# Nanobody designs against an iron-sulfur cluster assembly protein

Target, an iron-sulfur cluster assembly protein from unclassified Candidatus Peregrinibacteria (possibly a single domain): MSVYREDIIDLYKNPLNQREIQTPDIAHSGANVLCGDRVRIYLKLADNDDGKIVADASFNGEGCAISIAAASLLTEEIKGMKLEDVLGMNTESMLGILGLTLGPARIKCGVLCLETVQEGIRKVK

Starting nanobody, numbered sequentially along the chain: QVQLVESGGGLVQAGGSLRLSCAASGYSILILSLGWYRQAPGKERELVAGIRISNGNTYYADSVKGRFTISRDNAKNTVYLQMNSLKPEDTAVYYCAAANIYTKRYDYWGQGTQVTVSS

Here is the predicted structure of the unmutated complex.
């Protein structure tokens, strides 16, 4: 609905988890040529009884407010999640986290971070 | 600008049930979770139950597990606390609260609603 929601702008100006993890278990980059956005995702993993979980998550990147807000929220959301549950997230999950309805071009800006995380997980499996 | 308004408190006999409601307005993606705290006279405020907004995951204090259920109606921006098998020690003012995603603390509070459980 609104491109300039105050909470989206707040996350753009004050991102969560915008930092590099030293010695990450997963580091993967993604880009969206339609929006010009770039993101690099860092994950630290831990083992529990049911498999691997995300112990820490962070990102660096540049792009529009939607892509930065999405990366901020996603890296916070996936902390403590099992990798299989992260792989099960989809576009609807990500748009729900953002609280937004996006048109076709903007959807890619909102999901770039999720796709990058999932691709990174798949490459180490 | 998150505003939280509780309702549903009252007087109930031990063993009875009560459902509290919290109407949340000014919703924001900067709200990490909604929850219920309670404060009995002369005691510190304690967490009762909480629900993570993004995924619906719930958590409960040990003293209420199995008796209380937190739930959320996304369409109405309302959080509920279903309280069953009430005991006199559940007597307290119950507060709806919202956690700030940056501080990860419950920084936003409602006015509270009284629950009194008679023996």
């Amino acid at each position: 609905m609104s491109v300039y929601r105050e909470d989206i702008i707040d996350l753009y100006k004050n991102p969560l988890n915008q930092r590099e993890i030293q010695t990450p278990d997963i580091a993967h980059s993604g880009a969206n040529v339609l929006c010009g956005d770039r993101v690099r995702i860092y994950l630290k993993l831990a083992d529990n009884d049911d498999g691997k979980i995300v112990a820490d998550a962070s990102f660096n990147g540049e792009g529009c407010a939607i892509s930065i807000a999405a990366a901020s929220l996603l890296t916070e959301e996936i902390k403590g999640m099992k990798l299989e549950d992260v792989l099960g997230m989809n576009t609807e999950s990500m748009l729900g986290i953002l609280g937004l309805t996006l048109g076709p071009a903007r959807i890619k800006c909102g999901v770039l971070c999720l796709e990058t995380v999932q691709e990174g997980i798949r490459k180490v499996k | 600008q998150v505003q939280l308004v509780e309702s549903g408190g009252g007087l109930v006999q031990a063993g009875g049930s009560l459902r509290l409601s919290c109407a949340a307005s000014g919703y924001s993606i900067l709200i990490l979770s909604l929850g219920w705290y309670r404060q009995a006279p002369g005691k510190e405020r304690e967490l009762v139950a909480g629900i993570r907004i993004s995924n619906g995951n719930t958590y409960y204090a040990d003293s209420v597990k199995g008796r209380f259920t937190i739930s959320r109606d996304n369409a109405k921006n309302t959080v509920y606390l279903q309280m069953n098998s009430l005991k006199p020690e559940d007597t307290a003012v119950y507060y709806c609260a919202a956690a700030n995603i940056y501080t990860k603390r419950y920084d936003y509070w409602g006015q509270g609603t009284q629950v009194t459980v008679s023996s």

All structures and binding effects are computed rather than measured, and may be mistaken.

## Loop contacts with target Asp10, Leu11 and Glu77

Design 1, the L30H, R52K and N55D variant, is seemingly a far weaker binder than the starting nanobody when modelled with the target. Originally, binder Leu30 in CDR1 rests against target Asp7, Asp10 and Leu11, while Arg52 and Asn55 in CDR2 hold target Glu77 by a salt bridge and a hydrogen bond, respectively. The variant cannot be placed reliably, though repulsion between its new Asp55 and target Glu77 is a plausible liability. The starting nanobody remains the parent sequence, the best design so far, on which new mutations are made.

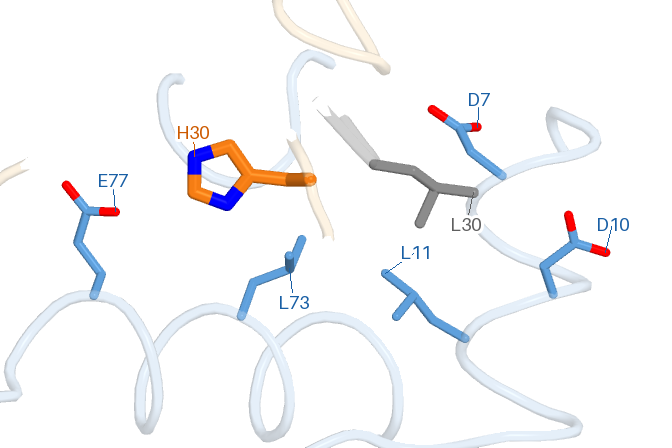
L30H near target Asp7, Asp10 and Leu11, with the old side chain in gray, the new one in orange and target residues in blue. These views use one predicted model apiece and draw its polar contacts as dashes; the text counts only contacts that most of the models share.

Design 2 introduces S28H, L30P, S54T and Y102T, and the predicted hold on the target is far looser. In the parent sequence, Ser28 only grazes target Asp7, and Ser54 hydrogen-bonds to target Glu77. Tyr102 in CDR3 covers target Asp10, Leu11, Asn14 and Leu16, with hydrogen bonds to Asp10 and the Asn14 backbone. No dependable complex emerges for the variant. Threonine may be too short to replace the tyrosine, and proline may distort CDR1.

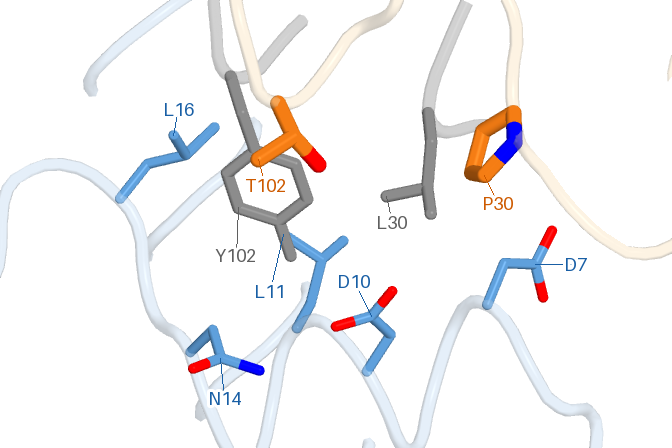
Y102T and L30P, overlaid on the parent pose, with target Asp7, Asp10, Leu11, Asn14 and Leu16.

Carrying L30I, S54Y, I101V and Y102N, design 3 is predicted to bind far worse than the parent sequence. Both binder Ile101 and Tyr102 lie against target Leu16, so shortening them could uncover this nonpolar surface. The variant's position is uncertain, however, and the mutations at 30 and 54 may matter as much.

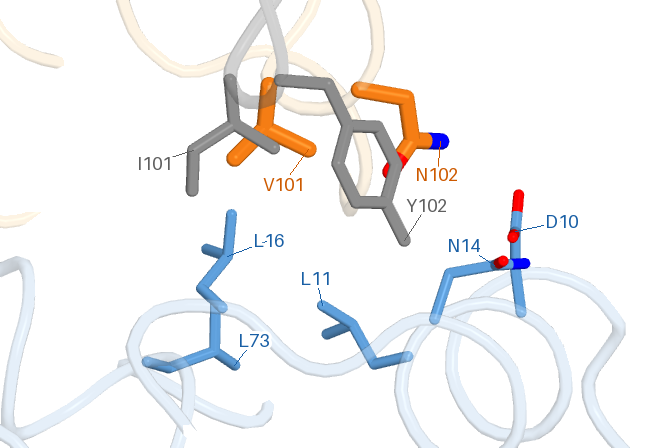
Y102N and I101V, overlaid on the parent pose, with target Asp10, Leu11, Asn14 and Leu16.

Design 4, with L32W, S33A, S54R and Y102R, appears to be a stronger binder in the modelled complex. Binder Trp32 reaches target Glu76, where leucine had no consistent contact, and position 33 has none before or after. Arg54 exchanges serine's hydrogen bond to target Glu77 for packing against Glu77 and Ile97. Arg102 gives up tyrosine's contacts with target Leu11 and Leu16, but keeps those with Asn14 and forms a salt bridge to Asp10. Binder Ile101 also gains contact with target Glu76. Longer reach and positive charge probably suit this acidic surface, although no single mutation can be credited. All four pass into the new parent sequence.

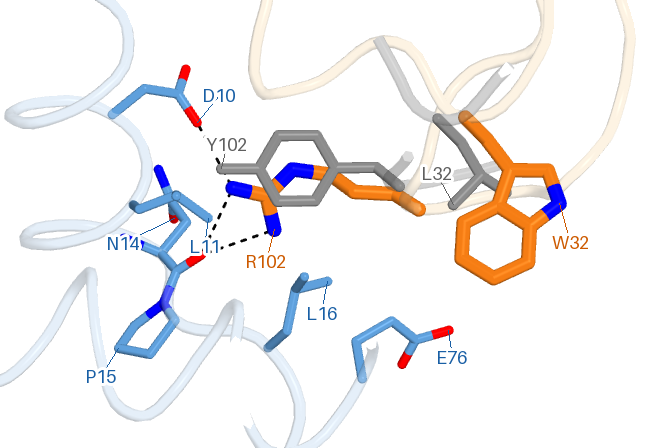
Y102R and L32W with target Asp10, Leu11, Asn14, Leu16 and Glu76.

## The nonpolar patch around target Leu73 and its acidic rim

Design 5 makes the single mutation I29M, and its computed grip is far tighter. Like isoleucine, binder Met29 hydrogen-bonds through its backbone to target Asp7 and nestles against Asp7, Ile8, Leu11 and Leu73. It also reaches target Leu98 and Leu100, which Ile29 does not in design 4. The longer, unbranched side chain probably fills this hydrophobic patch more completely, outweighing a lost contact between binder Leu30 and target Asp7. This design becomes the parent sequence.

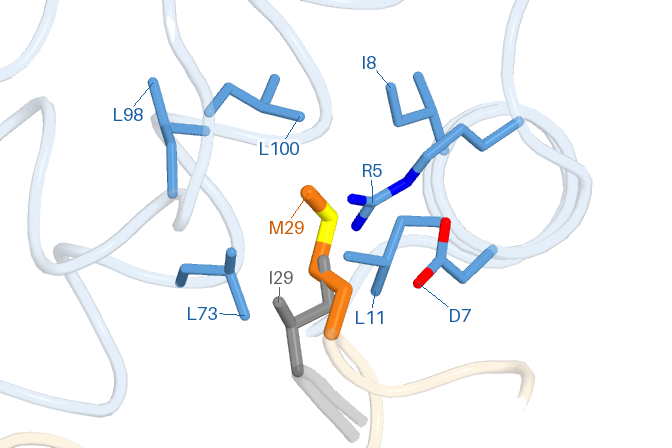
I29M among target Asp7, Ile8, Leu11, Leu73, Leu98 and Leu100.

With R52H, R54V and K104N, design 6 is expected to bind far worse than the parent sequence. The mutations replace binder Arg52 and Lys104, salt-bridged to target Glu77 and Glu76 respectively, and Arg54, which in the parent sequence also hydrogen-bonds to the backbone of target Ile97. The variant has no well-defined binding position. Loss of positive charge opposite the glutamates is a likely cause.

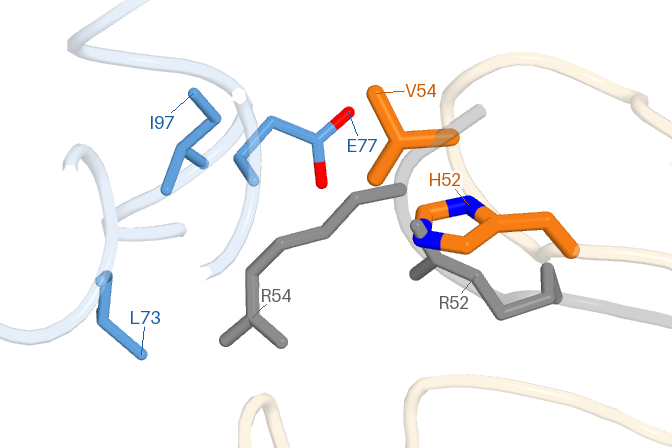
R54V and R52H with target Leu73, Glu77 and Ile97.

## CDR1 and CDR3 along target Glu6 to Leu16

Design 7, the L30H variant, is modelled as a weaker binder. Binder His30 gains a hydrogen bond to target Asp10 and touches Asp7, but lacks leucine's contact with Leu11. Nearby, binder Tyr27 stops leaning on target Glu6 and Asp7, and the backbone of binder Ser28 loses its hydrogen bond to Asp7. The new polar contact apparently does not repay the disturbance along CDR1, and Leu30 stays.

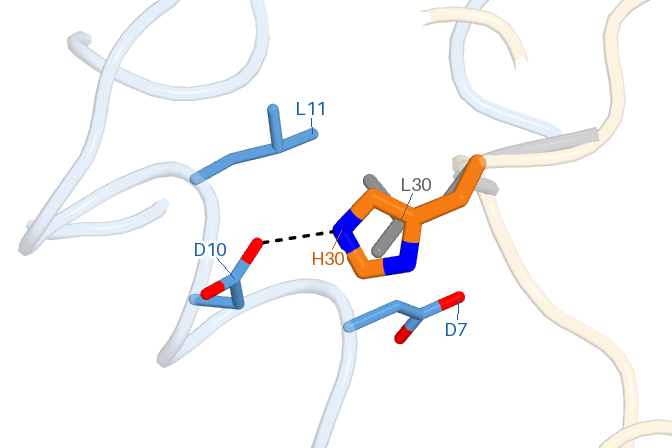
L30H beside target Asp7, Asp10 and Leu11.

In design 8 the only mutation is I101F, and the predicted hold is far looser. Binder Ile101 sits against target Leu16 and Glu76, whereas the phenylalanine variant yields no trustworthy complex. A rigid aromatic ring may be too bulky for a site that accepts an aliphatic side chain.

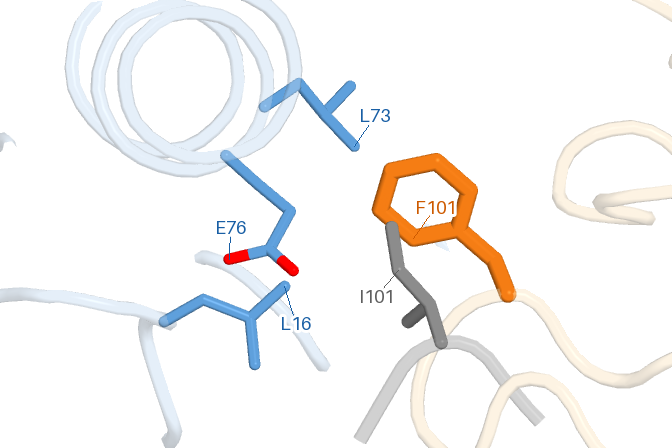
I101F with target Leu16, Leu73 and Glu76.

Carrying S28I, A99E and I101L, design 9 is predicted to bind better than the parent sequence. Binder Ile28 keeps serine's backbone hydrogen bond to target Asp7, and Glu99, like alanine, has no persistent target contact. Leu101 stays on target Leu16 but no longer touches Glu76. These contacts do not explain the gain. The three mutations are carried forward together as the parent sequence.

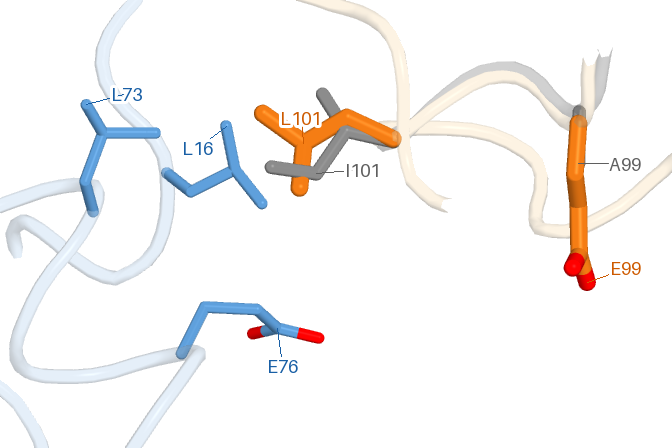
I101L and A99E with target Leu16, Leu73 and Glu76.

Design 10, combining R52P, L101I and K104L, looks like a far weaker binder when modelled. Neither proline nor leucine can maintain the salt bridges from binder Arg52 and Lys104 to target Glu77 and Glu76, and the variant cannot be positioned with confidence. Because earlier parent sequences accommodate Ile101, the lost charges or a proline-induced change in CDR2 are the likelier causes.

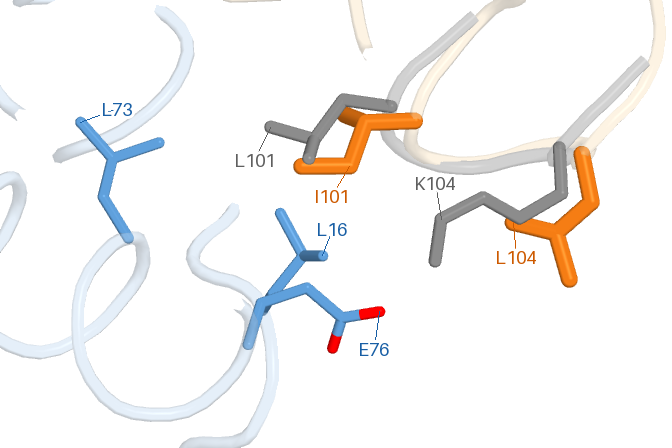
L101I and K104L, overlaid on the parent pose, with target Leu16, Leu73 and Glu76.

Design 11 introduces L101Y, R102I and K104R, and its expected hold on the target is far looser. Its contacts are unresolved, but isoleucine cannot reproduce the salt bridge from binder Arg102 to target Asp10. Tyr101 also puts a ring where phenylalanine fared poorly in design 8. K104R preserves the charge that pairs with target Glu76, though its own effect cannot be separated.

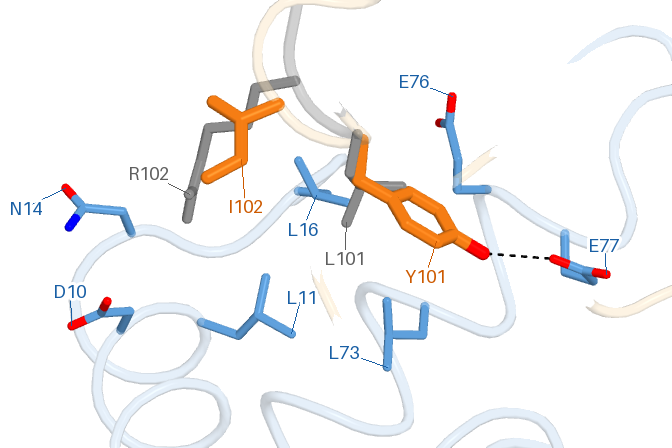
R102I and L101Y with target Asp10, Leu11, Asn14, Leu16 and Glu76.

## CDR1 and CDR2 across target Asp7, Glu76 and Ile97

With I28S, W32N and R54S, design 12 is computed to bind far worse than the parent sequence. Binder position 28 loses its backbone hydrogen bond to target Asp7, and Asn32 lacks tryptophan's contact with target Glu76. Ser54 hydrogen-bonds to target Glu77 but does not reach Ile97. Binder Leu101 picks up contact with Glu76, which seemingly cannot make up for the surface that the larger side chains covered.

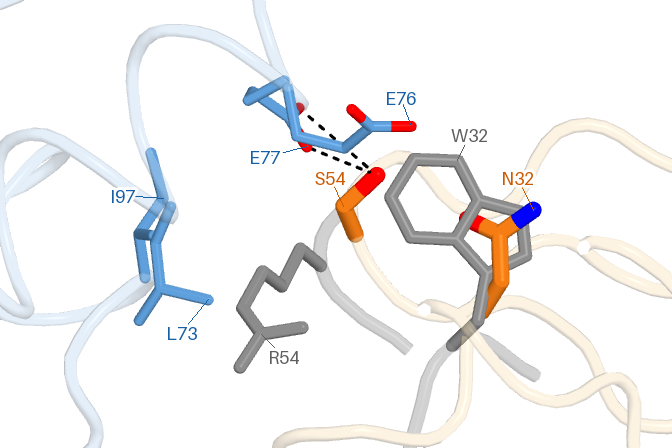
R54S and W32N with target Leu73, Glu76, Glu77 and Ile97.

Design 13, the M29Y, R52N, R54W and R102Y variant, is seemingly a far weaker binder in the prediction. No reliable arrangement is found. Tyrosine may fit poorly among the target leucines that surround binder Met29, and the arginines facing target Glu77, Ile97 and Asp10 all disappear. Either change could account for the result.

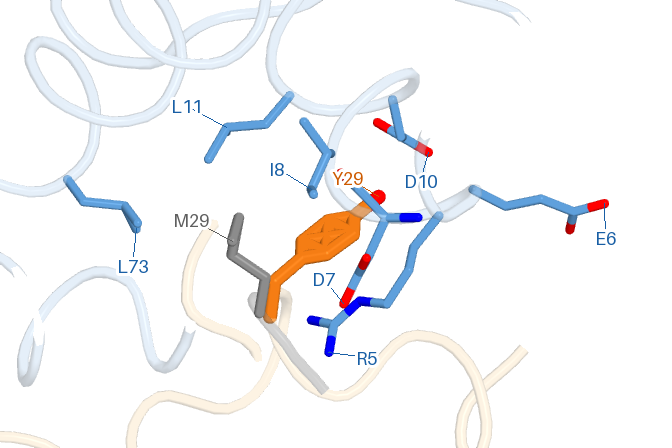
M29Y, overlaid on the parent pose, with target Asp7, Ile8, Leu11 and Leu73.

Design 14 brings in Y27K, I28G, W32F and R54H, and the modelled grip is far looser. In the parent sequence, Tyr27 hydrogen-bonds to target Glu6 and lies along Glu6, Asp7 and Asp10. The variant's placement is uncertain, but glycine may make CDR1 too flexible, and Phe32 and His54 have less reach than the residues they replace. Adding a lysine near the acidic stretch does not rescue the combination.

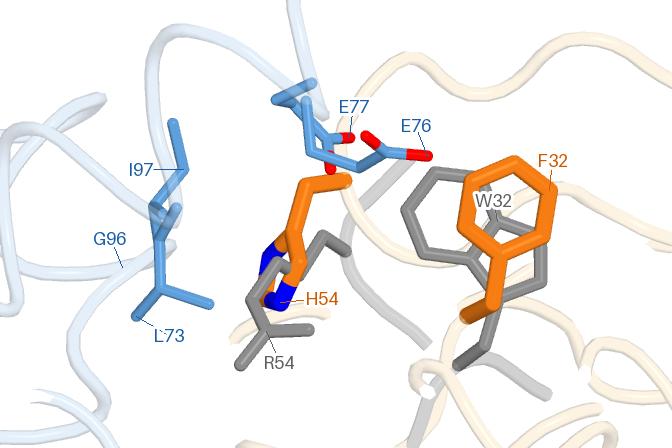
R54H and W32F with target Leu73, Glu76, Glu77 and Ile97.

Carrying M29F, W32N and R102W, design 15 is predicted to bind far worse than the parent sequence. Binder Phe29 touches only target Asp7 and Leu11, losing Ile8, Leu73, Leu98, Leu100 and the backbone hydrogen bond. Trp102 spreads over target Asp10, Leu11, Asn14 and Leu16 but forfeits the salt bridge, and binder Tyr27 leaves target Glu6 and Asp7. New hydrogen bonds link binder Tyr27 to target Asp10, Asn32 to Glu76, Arg52 to the Glu76 backbone and Asn55 to Glu77. These polar gains apparently cannot replace the lost hydrophobic burial and charge pairing.

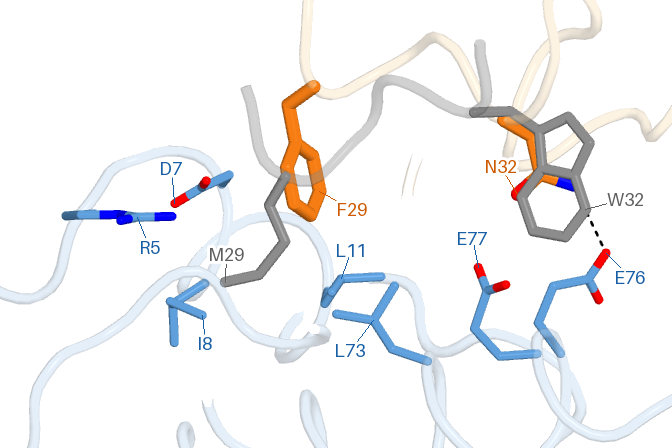
M29F and W32N with target Asp7, Ile8, Leu11, Leu73 and Glu76.

Design 16, with Y27W, R54N and L101P, appears to be a far weaker binder in the modelled complex. Binder Trp27 retains tyrosine's packing without the hydrogen bond to target Glu6. Asn54 bonds to the backbone of target Glu77 instead of Ile97, and Pro101 still meets target Leu16. The nanobody shifts, bringing Trp32 onto target Leu16, Leu73 and Glu77. Meanwhile, binder Ile28 and Met29 lose their backbone hydrogen bonds to target Asp7, and Met29 leaves target Ile8. This loosening of CDR1 plausibly outweighs the new contacts.

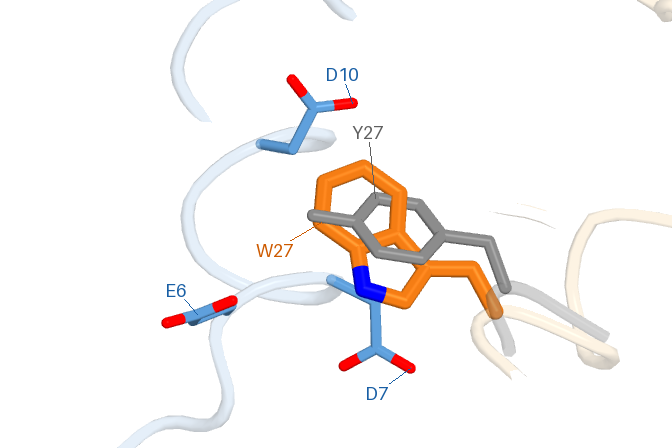
Y27W, with the parent binder overlaid on the variant's pose, beside target Glu6, Asp7 and Asp10.

With G26R, W32K and R54Y, design 17 is expected to bind far worse than the parent sequence. Binder Gly26 only brushes target Asp7, whereas Trp32 and Arg54 cover target Glu76, Glu77 and Ile97. The variant gives no credible complex despite its more positive net charge, which suggests that shape and placement matter alongside charge.

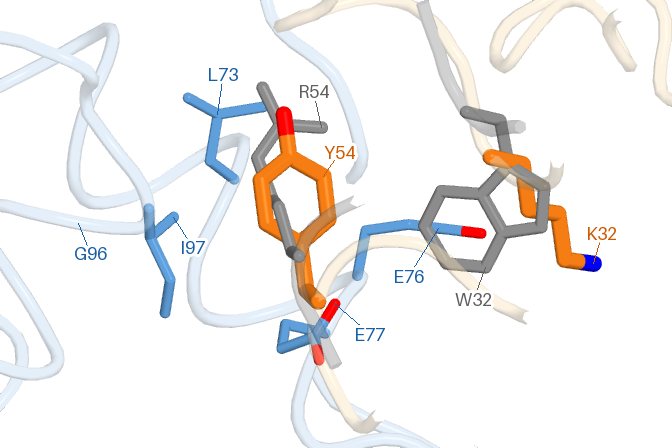
R54Y and W32K with target Leu73, Glu76, Glu77 and Ile97.

## The interface as a whole

Design 9 is the best overall, with a confidently modelled interface and far better predicted binding than the starting nanobody. It carries S28I, I29M, L32W, S33A, S54R, A99E, I101L and Y102R.

Its sequence is: QVQLVESGGGLVQAGGSLRLSCAASGYIMLIWALGWYRQAPGKERELVAGIRIRNGNTYYADSVKGRFTISRDNAKNTVYLQMNSLKPEDTAVYYCAAENLRTKRYDYWGQGTQVTVSS

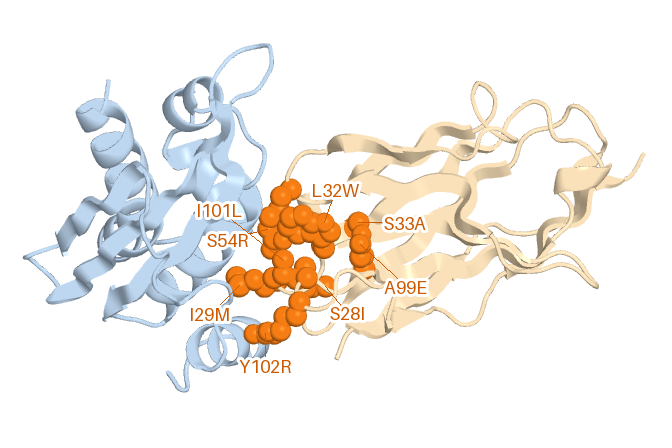
The final complex, with the target in pale blue, the binder in pale orange and side chains that differ from the start as orange spheres.

The predictions favor a binder with a hydrophobic anchor flanked by well-placed positive charges. The clearest preference is for flexible, nonpolar methionine at binder position 29, reaching target Ile8, Leu11, Leu73, Leu98 and Leu100. Around it, the backbone at 28 and 29 hydrogen-bonds to target Asp7, Tyr27 bonds to target Glu6, and leucine is preferred to histidine at 30. Position 101 suits an aliphatic side chain against target Leu16.

On the acidic rim, the favored set pairs binder Arg52 with target Glu77, Lys104 with Glu76 and Arg102 with Asp10. The large binder side chains Trp32 and Arg54 add cover over target Glu76, Glu77 and Ile97. Support for these residues comes only from combined mutations. The predictions argue against aromatic rings at 29 or 101, shorter side chains at 32 and 54, removing the salt bridges, and trading hydrophobic packing for extra hydrogen bonds.